The target is menaquinone-dependent protoporphyrinogen IX dehydrogenase from Wohlfahrtiimonas.

Target sequence: MTALKVLIAYSSRFGHSLKIAETIGNVFTNHHIAVDIYNLEAAVTLPNSMKEYDAVIIIASIRYGKFHKNLHAFIASHKEDLQNCLDVFIPVSLTARKPHKRLLENNHYVNKFLTEVNWQSSKINIMPGALEYPKYNILDRSMIKFIMWMTKGEMDTSKTIDYTDWNQVNLLAQEVYSLLYSKNI

Starting minibinder: MDIDFSDMTKEELKEYIDDAYENYGPGGAFSALMAIFVEAYKNGNEDDYYDLFDDFAERYFFIQ

Every structure and outcome here comes from prediction, and no affinity has been measured.

Against the target, the binder's L33H/R59S variant is predicted to perform worse than the parent sequence (the best design so far, here the starting one). In the parent, L33 on helix 2 grazes target M150, and R59 on helix 3 rests against target Y109. The variant cannot be placed reliably, so either lost contact could be responsible.

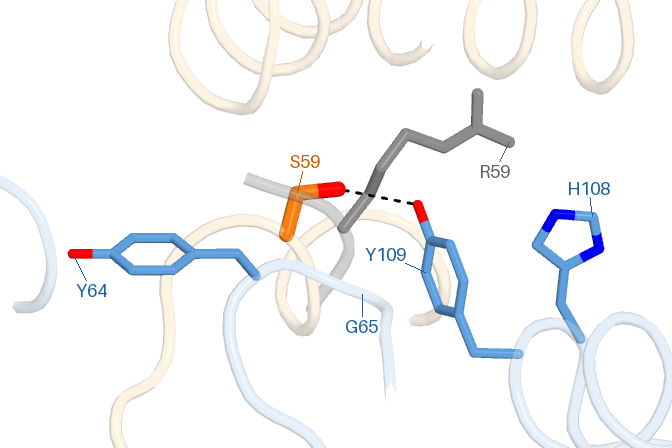
R59S near target Y64, G65 and Y109, with the old side chain in gray, the new one in orange and target residues in blue. In every panel, a dashed line is a polar contact in that particular model; the text counts only contacts that most of the models share.

If Q64N were made, binding would probably be compromised. The binder's C-terminal Q64 hydrogen-bonds with target S61, I62 and A130 and lies against G129. The shorter asparagine bonds to the backbone of target I62 and L94 but loses G129 and A130, which suggests that reach matters in this version of the tail.

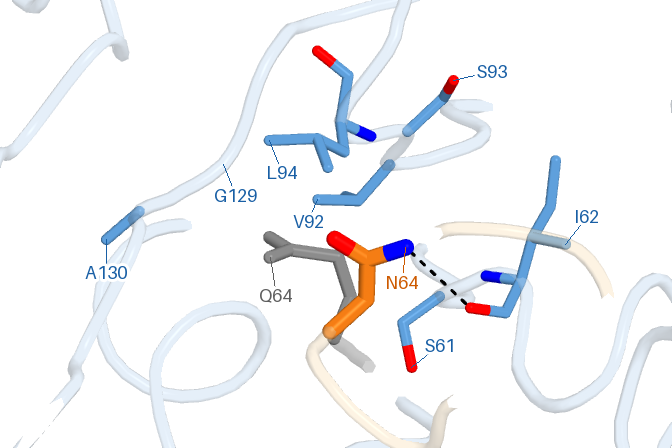
Q64N among target S61, I62, S93, L94 and A130.

With K14Q, R59W, Y60V and Q64I, the binder is predicted to underperform the parent sequence. No dependable complex emerges. Binder K14 had no lasting contact and Y60 only brushed target Y64. Isoleucine at 64 lacks glutamine's hydrogen-bonding amide, a plausible cost, though the mutations cannot be separated.

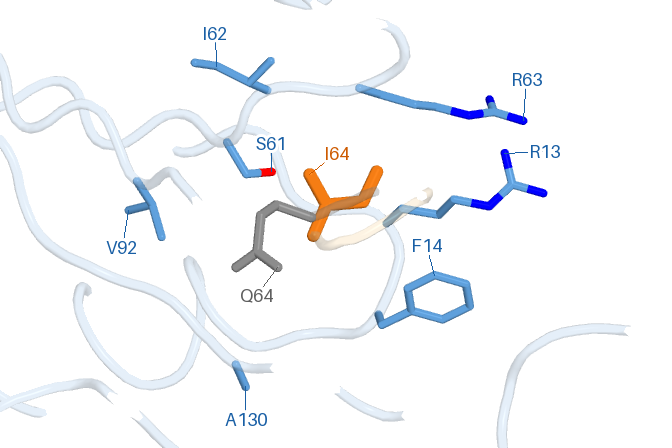
Q64I near target R13, F14, S61, I62 and A130.

Grafting Y50E, D51H, D54Q and D55F onto the parent sequence is expected to loosen its grip greatly. The binding mode becomes uncertain. On helix 3, Y50 lay against target T151, D51 paired with target K98, and D54 with target R97 and K98. Removing the acids that face this basic patch is a likely contributor.

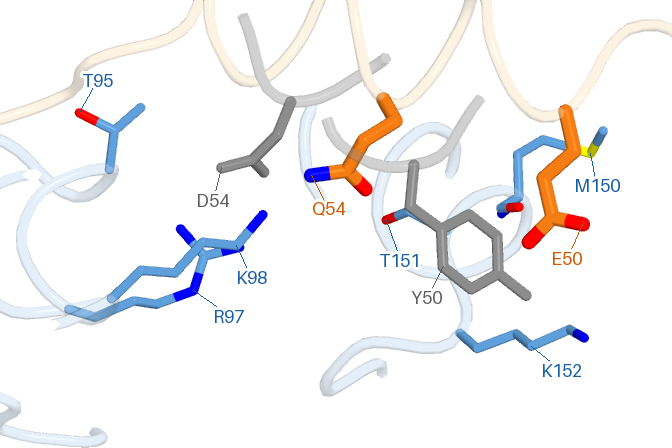
D54Q and Y50E near target R97, K98, T151 and K152.

The A57P variant is predicted to perform on par with the parent sequence, so it is not kept. Proline sits more firmly on target I147 than alanine did, but binder F61 loses that same residue and binder D47 loses its salt bridge to target K152. The gains and losses may cancel.

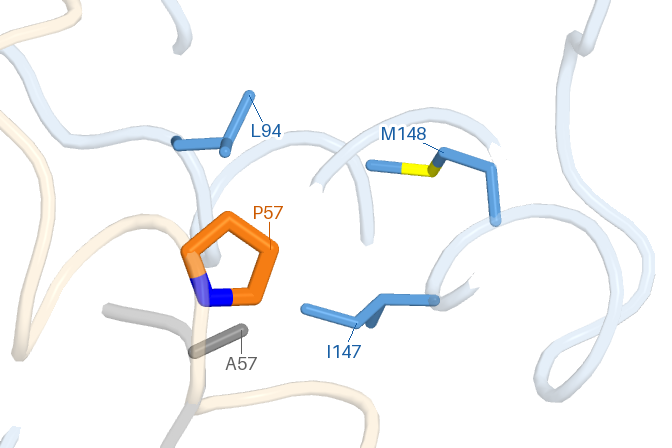
A57P beside target L94, I147 and M148.

If L33W, Y50V, D55M and F61K were made, binding would probably be badly compromised. The model finds no convincing placement. F61, on helix 3, lay against target M143 and I147, and a charged lysine should suit that greasy surface poorly, though the other mutations may share the blame.

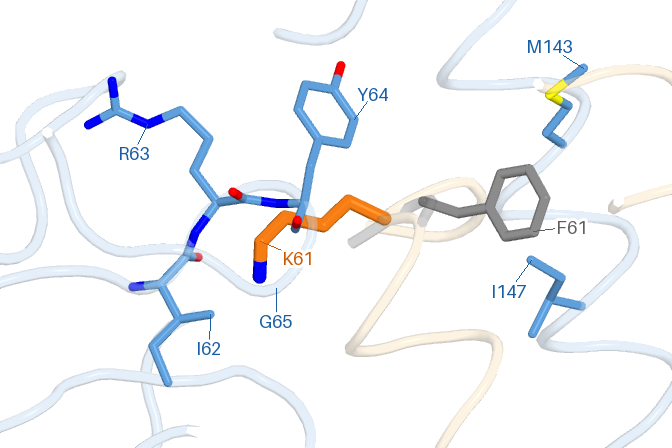
F61K, overlaid on the parent's pose, near target Y64, M143 and I147.

With Y50S and I63S, the binder is predicted to outperform the parent sequence, and both are carried forward. Position 50 trades its contact with target T151 for hydrogen bonds to target K98. In the tail, S63 gives up isoleucine's contacts with target F14, Y136, D140 and I144 but hydrogen-bonds to target R13. Small polar side chains seem to suit these basic neighbors, although neither mutation is tested alone.

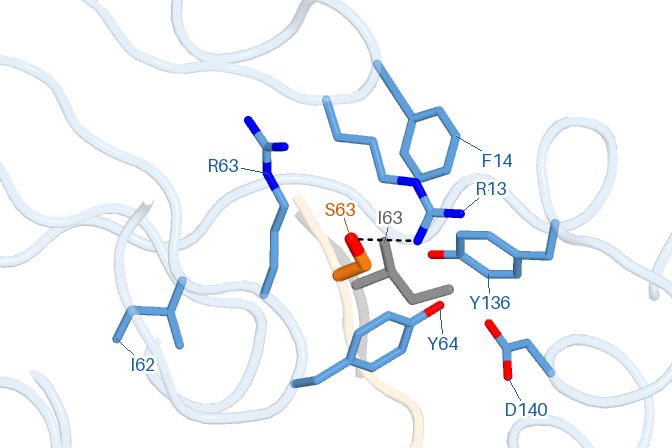
I63S among target R13, F14, R63, Y64 and Y136.

Grafting F53Y, R59K, F61L and Q64G onto this new parent is expected to loosen its grip. Y53 keeps phenylalanine's contacts with target M150 and T151, K59 settles against target Y109, and L61 holds target M143 and I144 but not I147. The clearest change is at G64, which loses the hydrogen bonds to target R13, S61, I62 and A130 and may leave the tail poorly anchored.

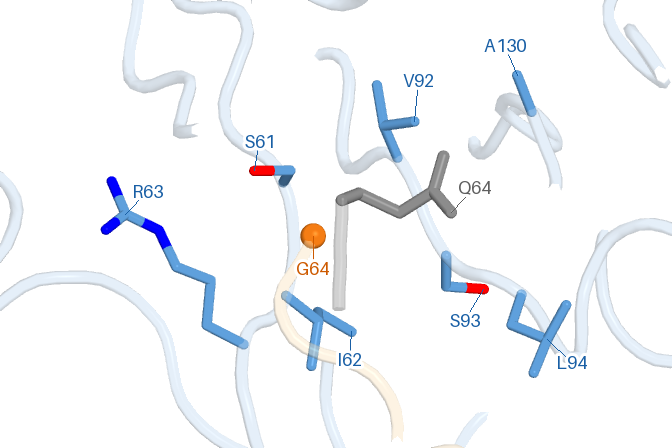
Q64G near target S61, I62, V92, S93 and A130.

The P26I variant is predicted to perform better than the parent sequence and takes its place. Neither residue touches the target consistently, so contacts do not explain this. Replacing a proline may steady helix 2, but that is a guess.

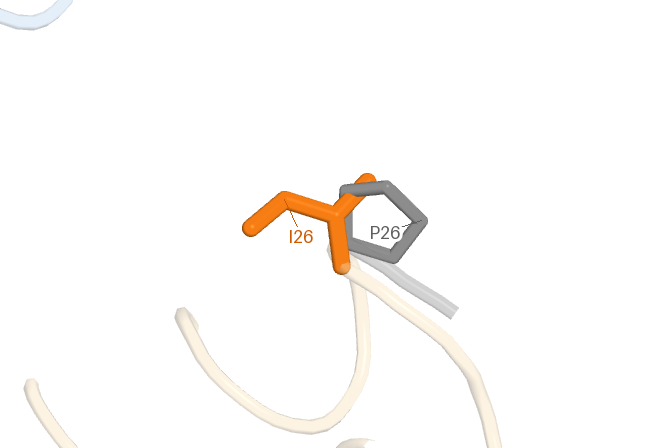
P26I, with no target residue close enough to draw.

If F30Y and F61N were made, binding would probably be severely compromised. The resulting complex is too uncertain to read. Binder F30 lay against target M143 and F146, and F61 also against M143. Both replacements bring polar groups to this hydrophobic patch, which presumably disfavors them.

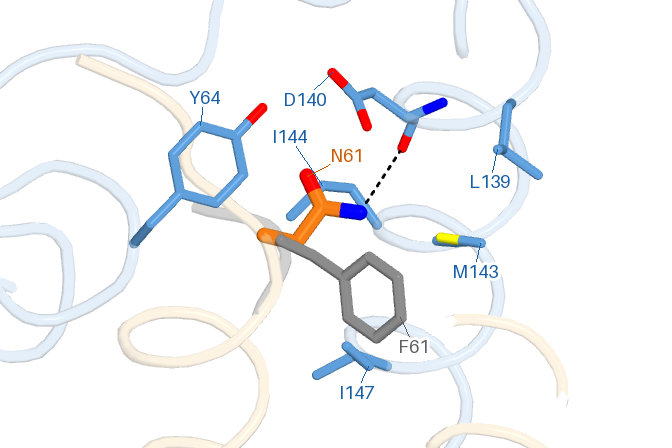
F61N near target D140, M143, I144 and I147.

With F61L and Q64N, the binder is predicted to outperform the parent sequence, and the pair is kept. L61 reaches target D140 and I144 as well as M143. N64 leaves target S93, L94 and G129 for F14 and Y136, hydrogen-bonding to the latter while keeping its bonds to R13, S61 and A130. Q64N alone hurt the starting design, so its effect may depend on neighbors such as binder L61 and S63, or leucine may supply the gain.

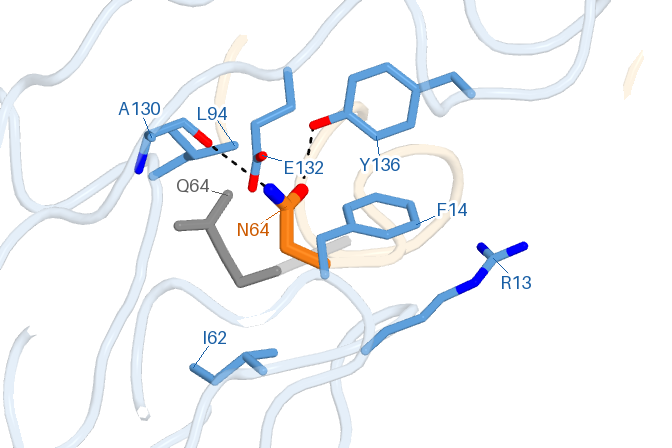
Q64N among target R13, F14, A130 and Y136.

Grafting S31M and R59K onto the parent sequence is expected to loosen its grip. Position 31 stays out of contact. K59 leans on target Y109, whereas arginine lightly touched target Y64, G65 and Y109. Meanwhile binder L61 loses target D140 and binder N64 loses target F14, hinting that the tail shifts unfavorably.

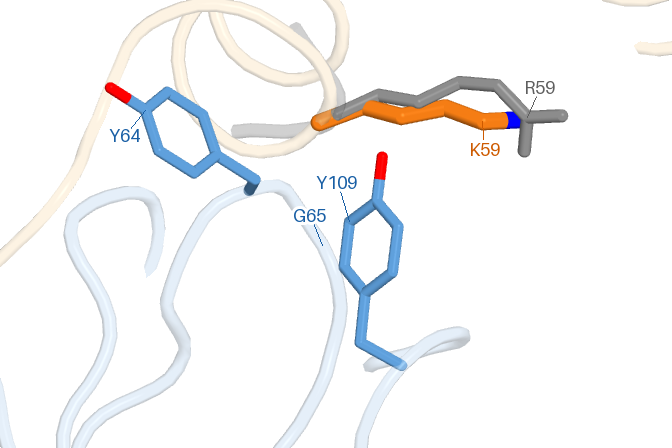
R59K beside target Y64, G65 and Y109.

The D2N/V38F/F53Y/S63V variant is predicted to perform worse than the parent sequence. N2 stays clear of the target, F38 gains target W149, and Y53 keeps the old contacts. V63 swaps serine's hydrogen bond to target R13 for contacts with target L94, Y136 and I144, while binder F62 loses L94, I144 and its backbone bond to target Y64. Displacing F62 could be the cost.

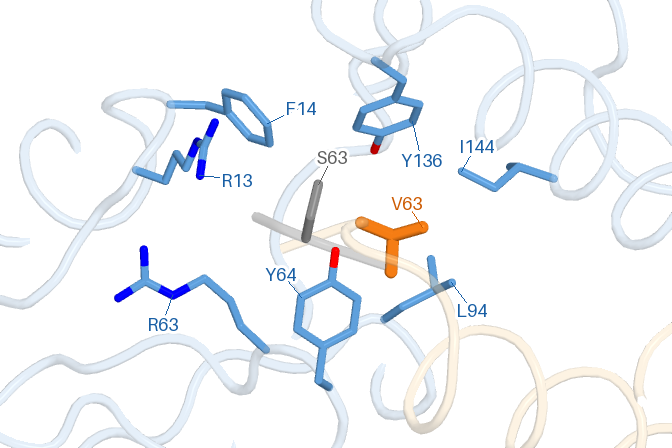
S63V among target R13, L94, Y136 and I144.

If F37Y and R59K were made, binding would probably be heavily compromised. Y37 lies on target W149 and M150 just as phenylalanine did, K59 again moves onto target Y109, and binder N64 loses target F14. These modest changes do not account for so large a drop.

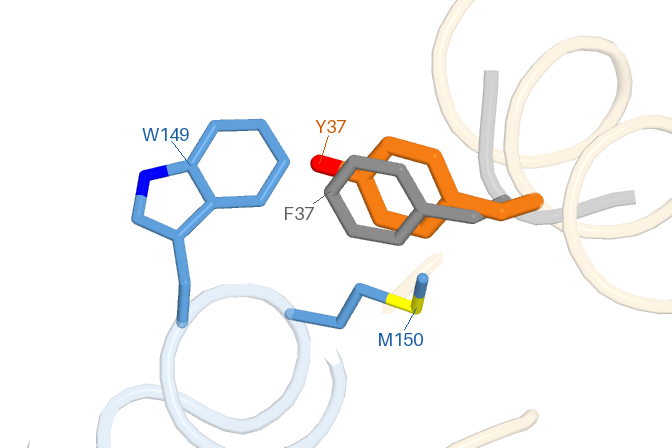
F37Y against target W149 and M150.

With R59K alone, the binder is predicted to underperform the parent sequence by a wide margin, so F37Y is not needed to explain the previous result. As lysine settles on target Y109, binder D55 loses its side-chain grip on that tyrosine and bonds through its backbone instead, and binder F30 loses target I147. Positive charge evidently is not enough here, and arginine's longer, flatter side chain may fit this edge better.

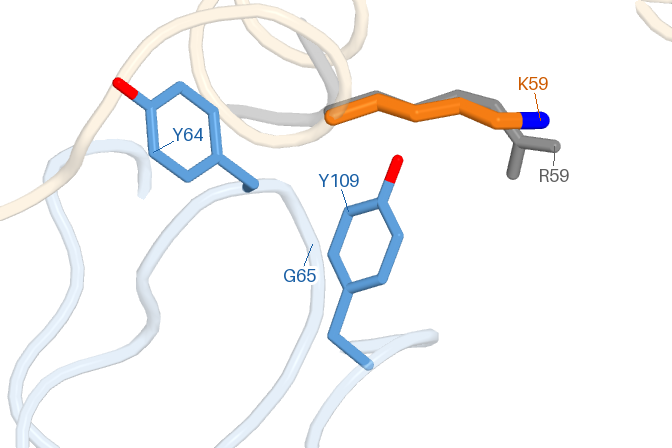
R59K near target Y64, G65 and Y109.

Grafting A20V, V38F, F53A and A57G onto the parent sequence is expected to improve its grip, and all four are carried forward. V20 makes no contact, while F38 adds one with target W149. A53 keeps target M150 but releases T151, and G57 only skims target I147. In the tail, F62 gains target T95, and S63 gains target F14 and Y136. Smaller residues on helix 3 may let the binder reseat, but no mutation is isolated, and V38F also appeared in a weaker design.

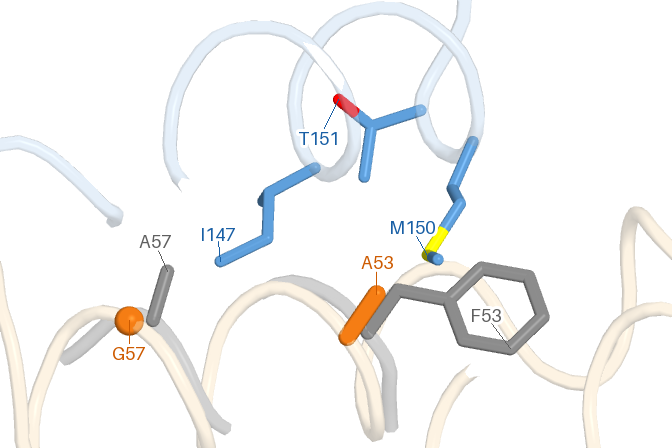
F53A and A57G facing target I147, M150 and T151.

The F38H/D54K/E58F/R59Y variant is predicted to perform far worse than the parent sequence. It has no trustworthy docked structure. D54K puts a positive charge where aspartate paired with target R97 and K98, so repulsion is plausible. The design also replaces E58, which nestled among target I62, T95 and Y109, along with R59, now hydrogen-bonded to target Y109, and F38 on target W149.

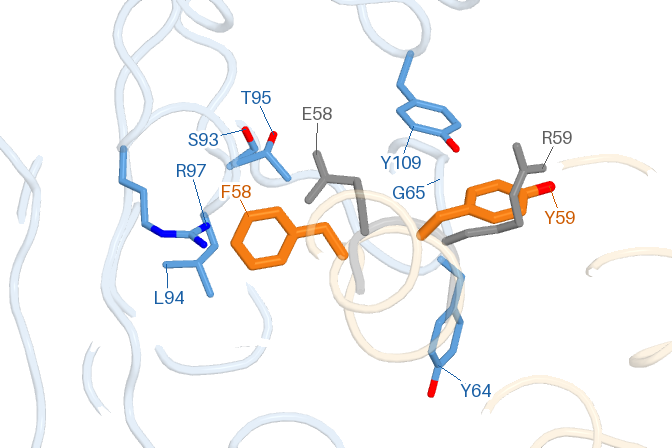
E58F and R59Y, overlaid on the parent's pose, near target G65, T95, R97 and Y109.

If Y41R were made, binding would probably be about the same, and the parent stays. Arginine reaches from helix 2 to target W149, where tyrosine had no steady contact, but this seems to add little.

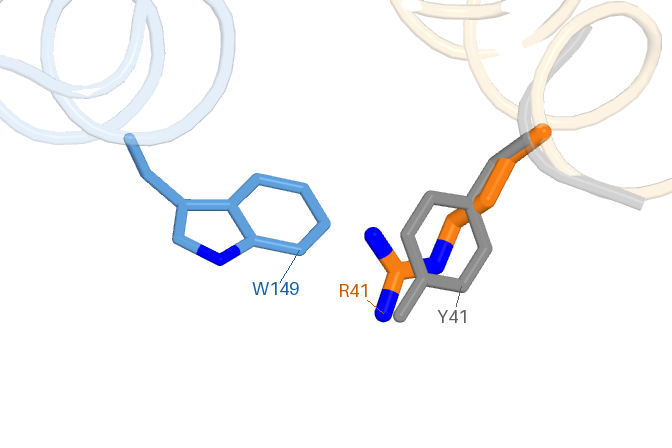
Y41R beside target W149.

The best design overall carries A20V, P26I, V38F, Y50S, F53A, A57G, F61L, I63S and Q64N. It is predicted to bind far better than the start, with a confidently modelled interface.

Final sequence: MDIDFSDMTKEELKEYIDDVYENYGIGGAFSALMAIFFEAYKNGNEDDYSDLADDFGERYLFSN

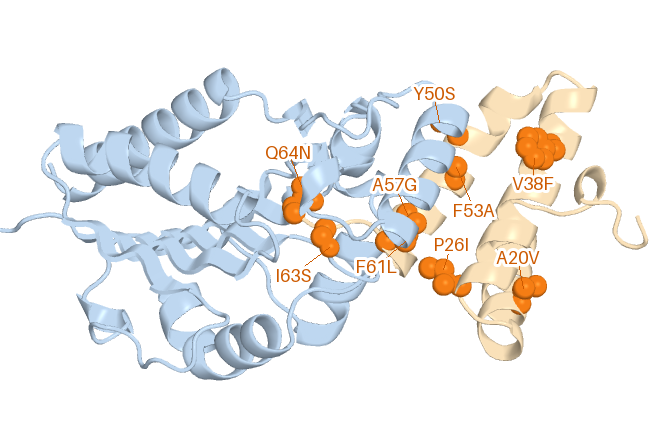
The final complex, with the target in pale blue, the binder in pale orange and side chains that differ from the start as orange spheres.

The predictions favor a hydrophobic face against the target helix running from M143 to M150, supplied by binder I26, F30, L33, F37, F38 and L61, with F62 tucked against target L94, I144 and M148. Small residues at binder 53 and 57 fit alongside. On helix 3, they favor acids at 47, 51 and 54 opposite target K152, K98 and R97, serine at 50 for K98, and D55, E58 and R59 around target Y109. The tail does best with hydrogen-bonding residues: S63 by target R13 and, in this setting, N64 by target F14 to H16 and A130.

The clearest mutation to avoid is R59K. On weaker evidence, since these came in combinations, the predictions also disfavor polar or charged side chains at binder 30 and 61, loss or reversal of the charge at 54, and glycine or isoleucine at 64.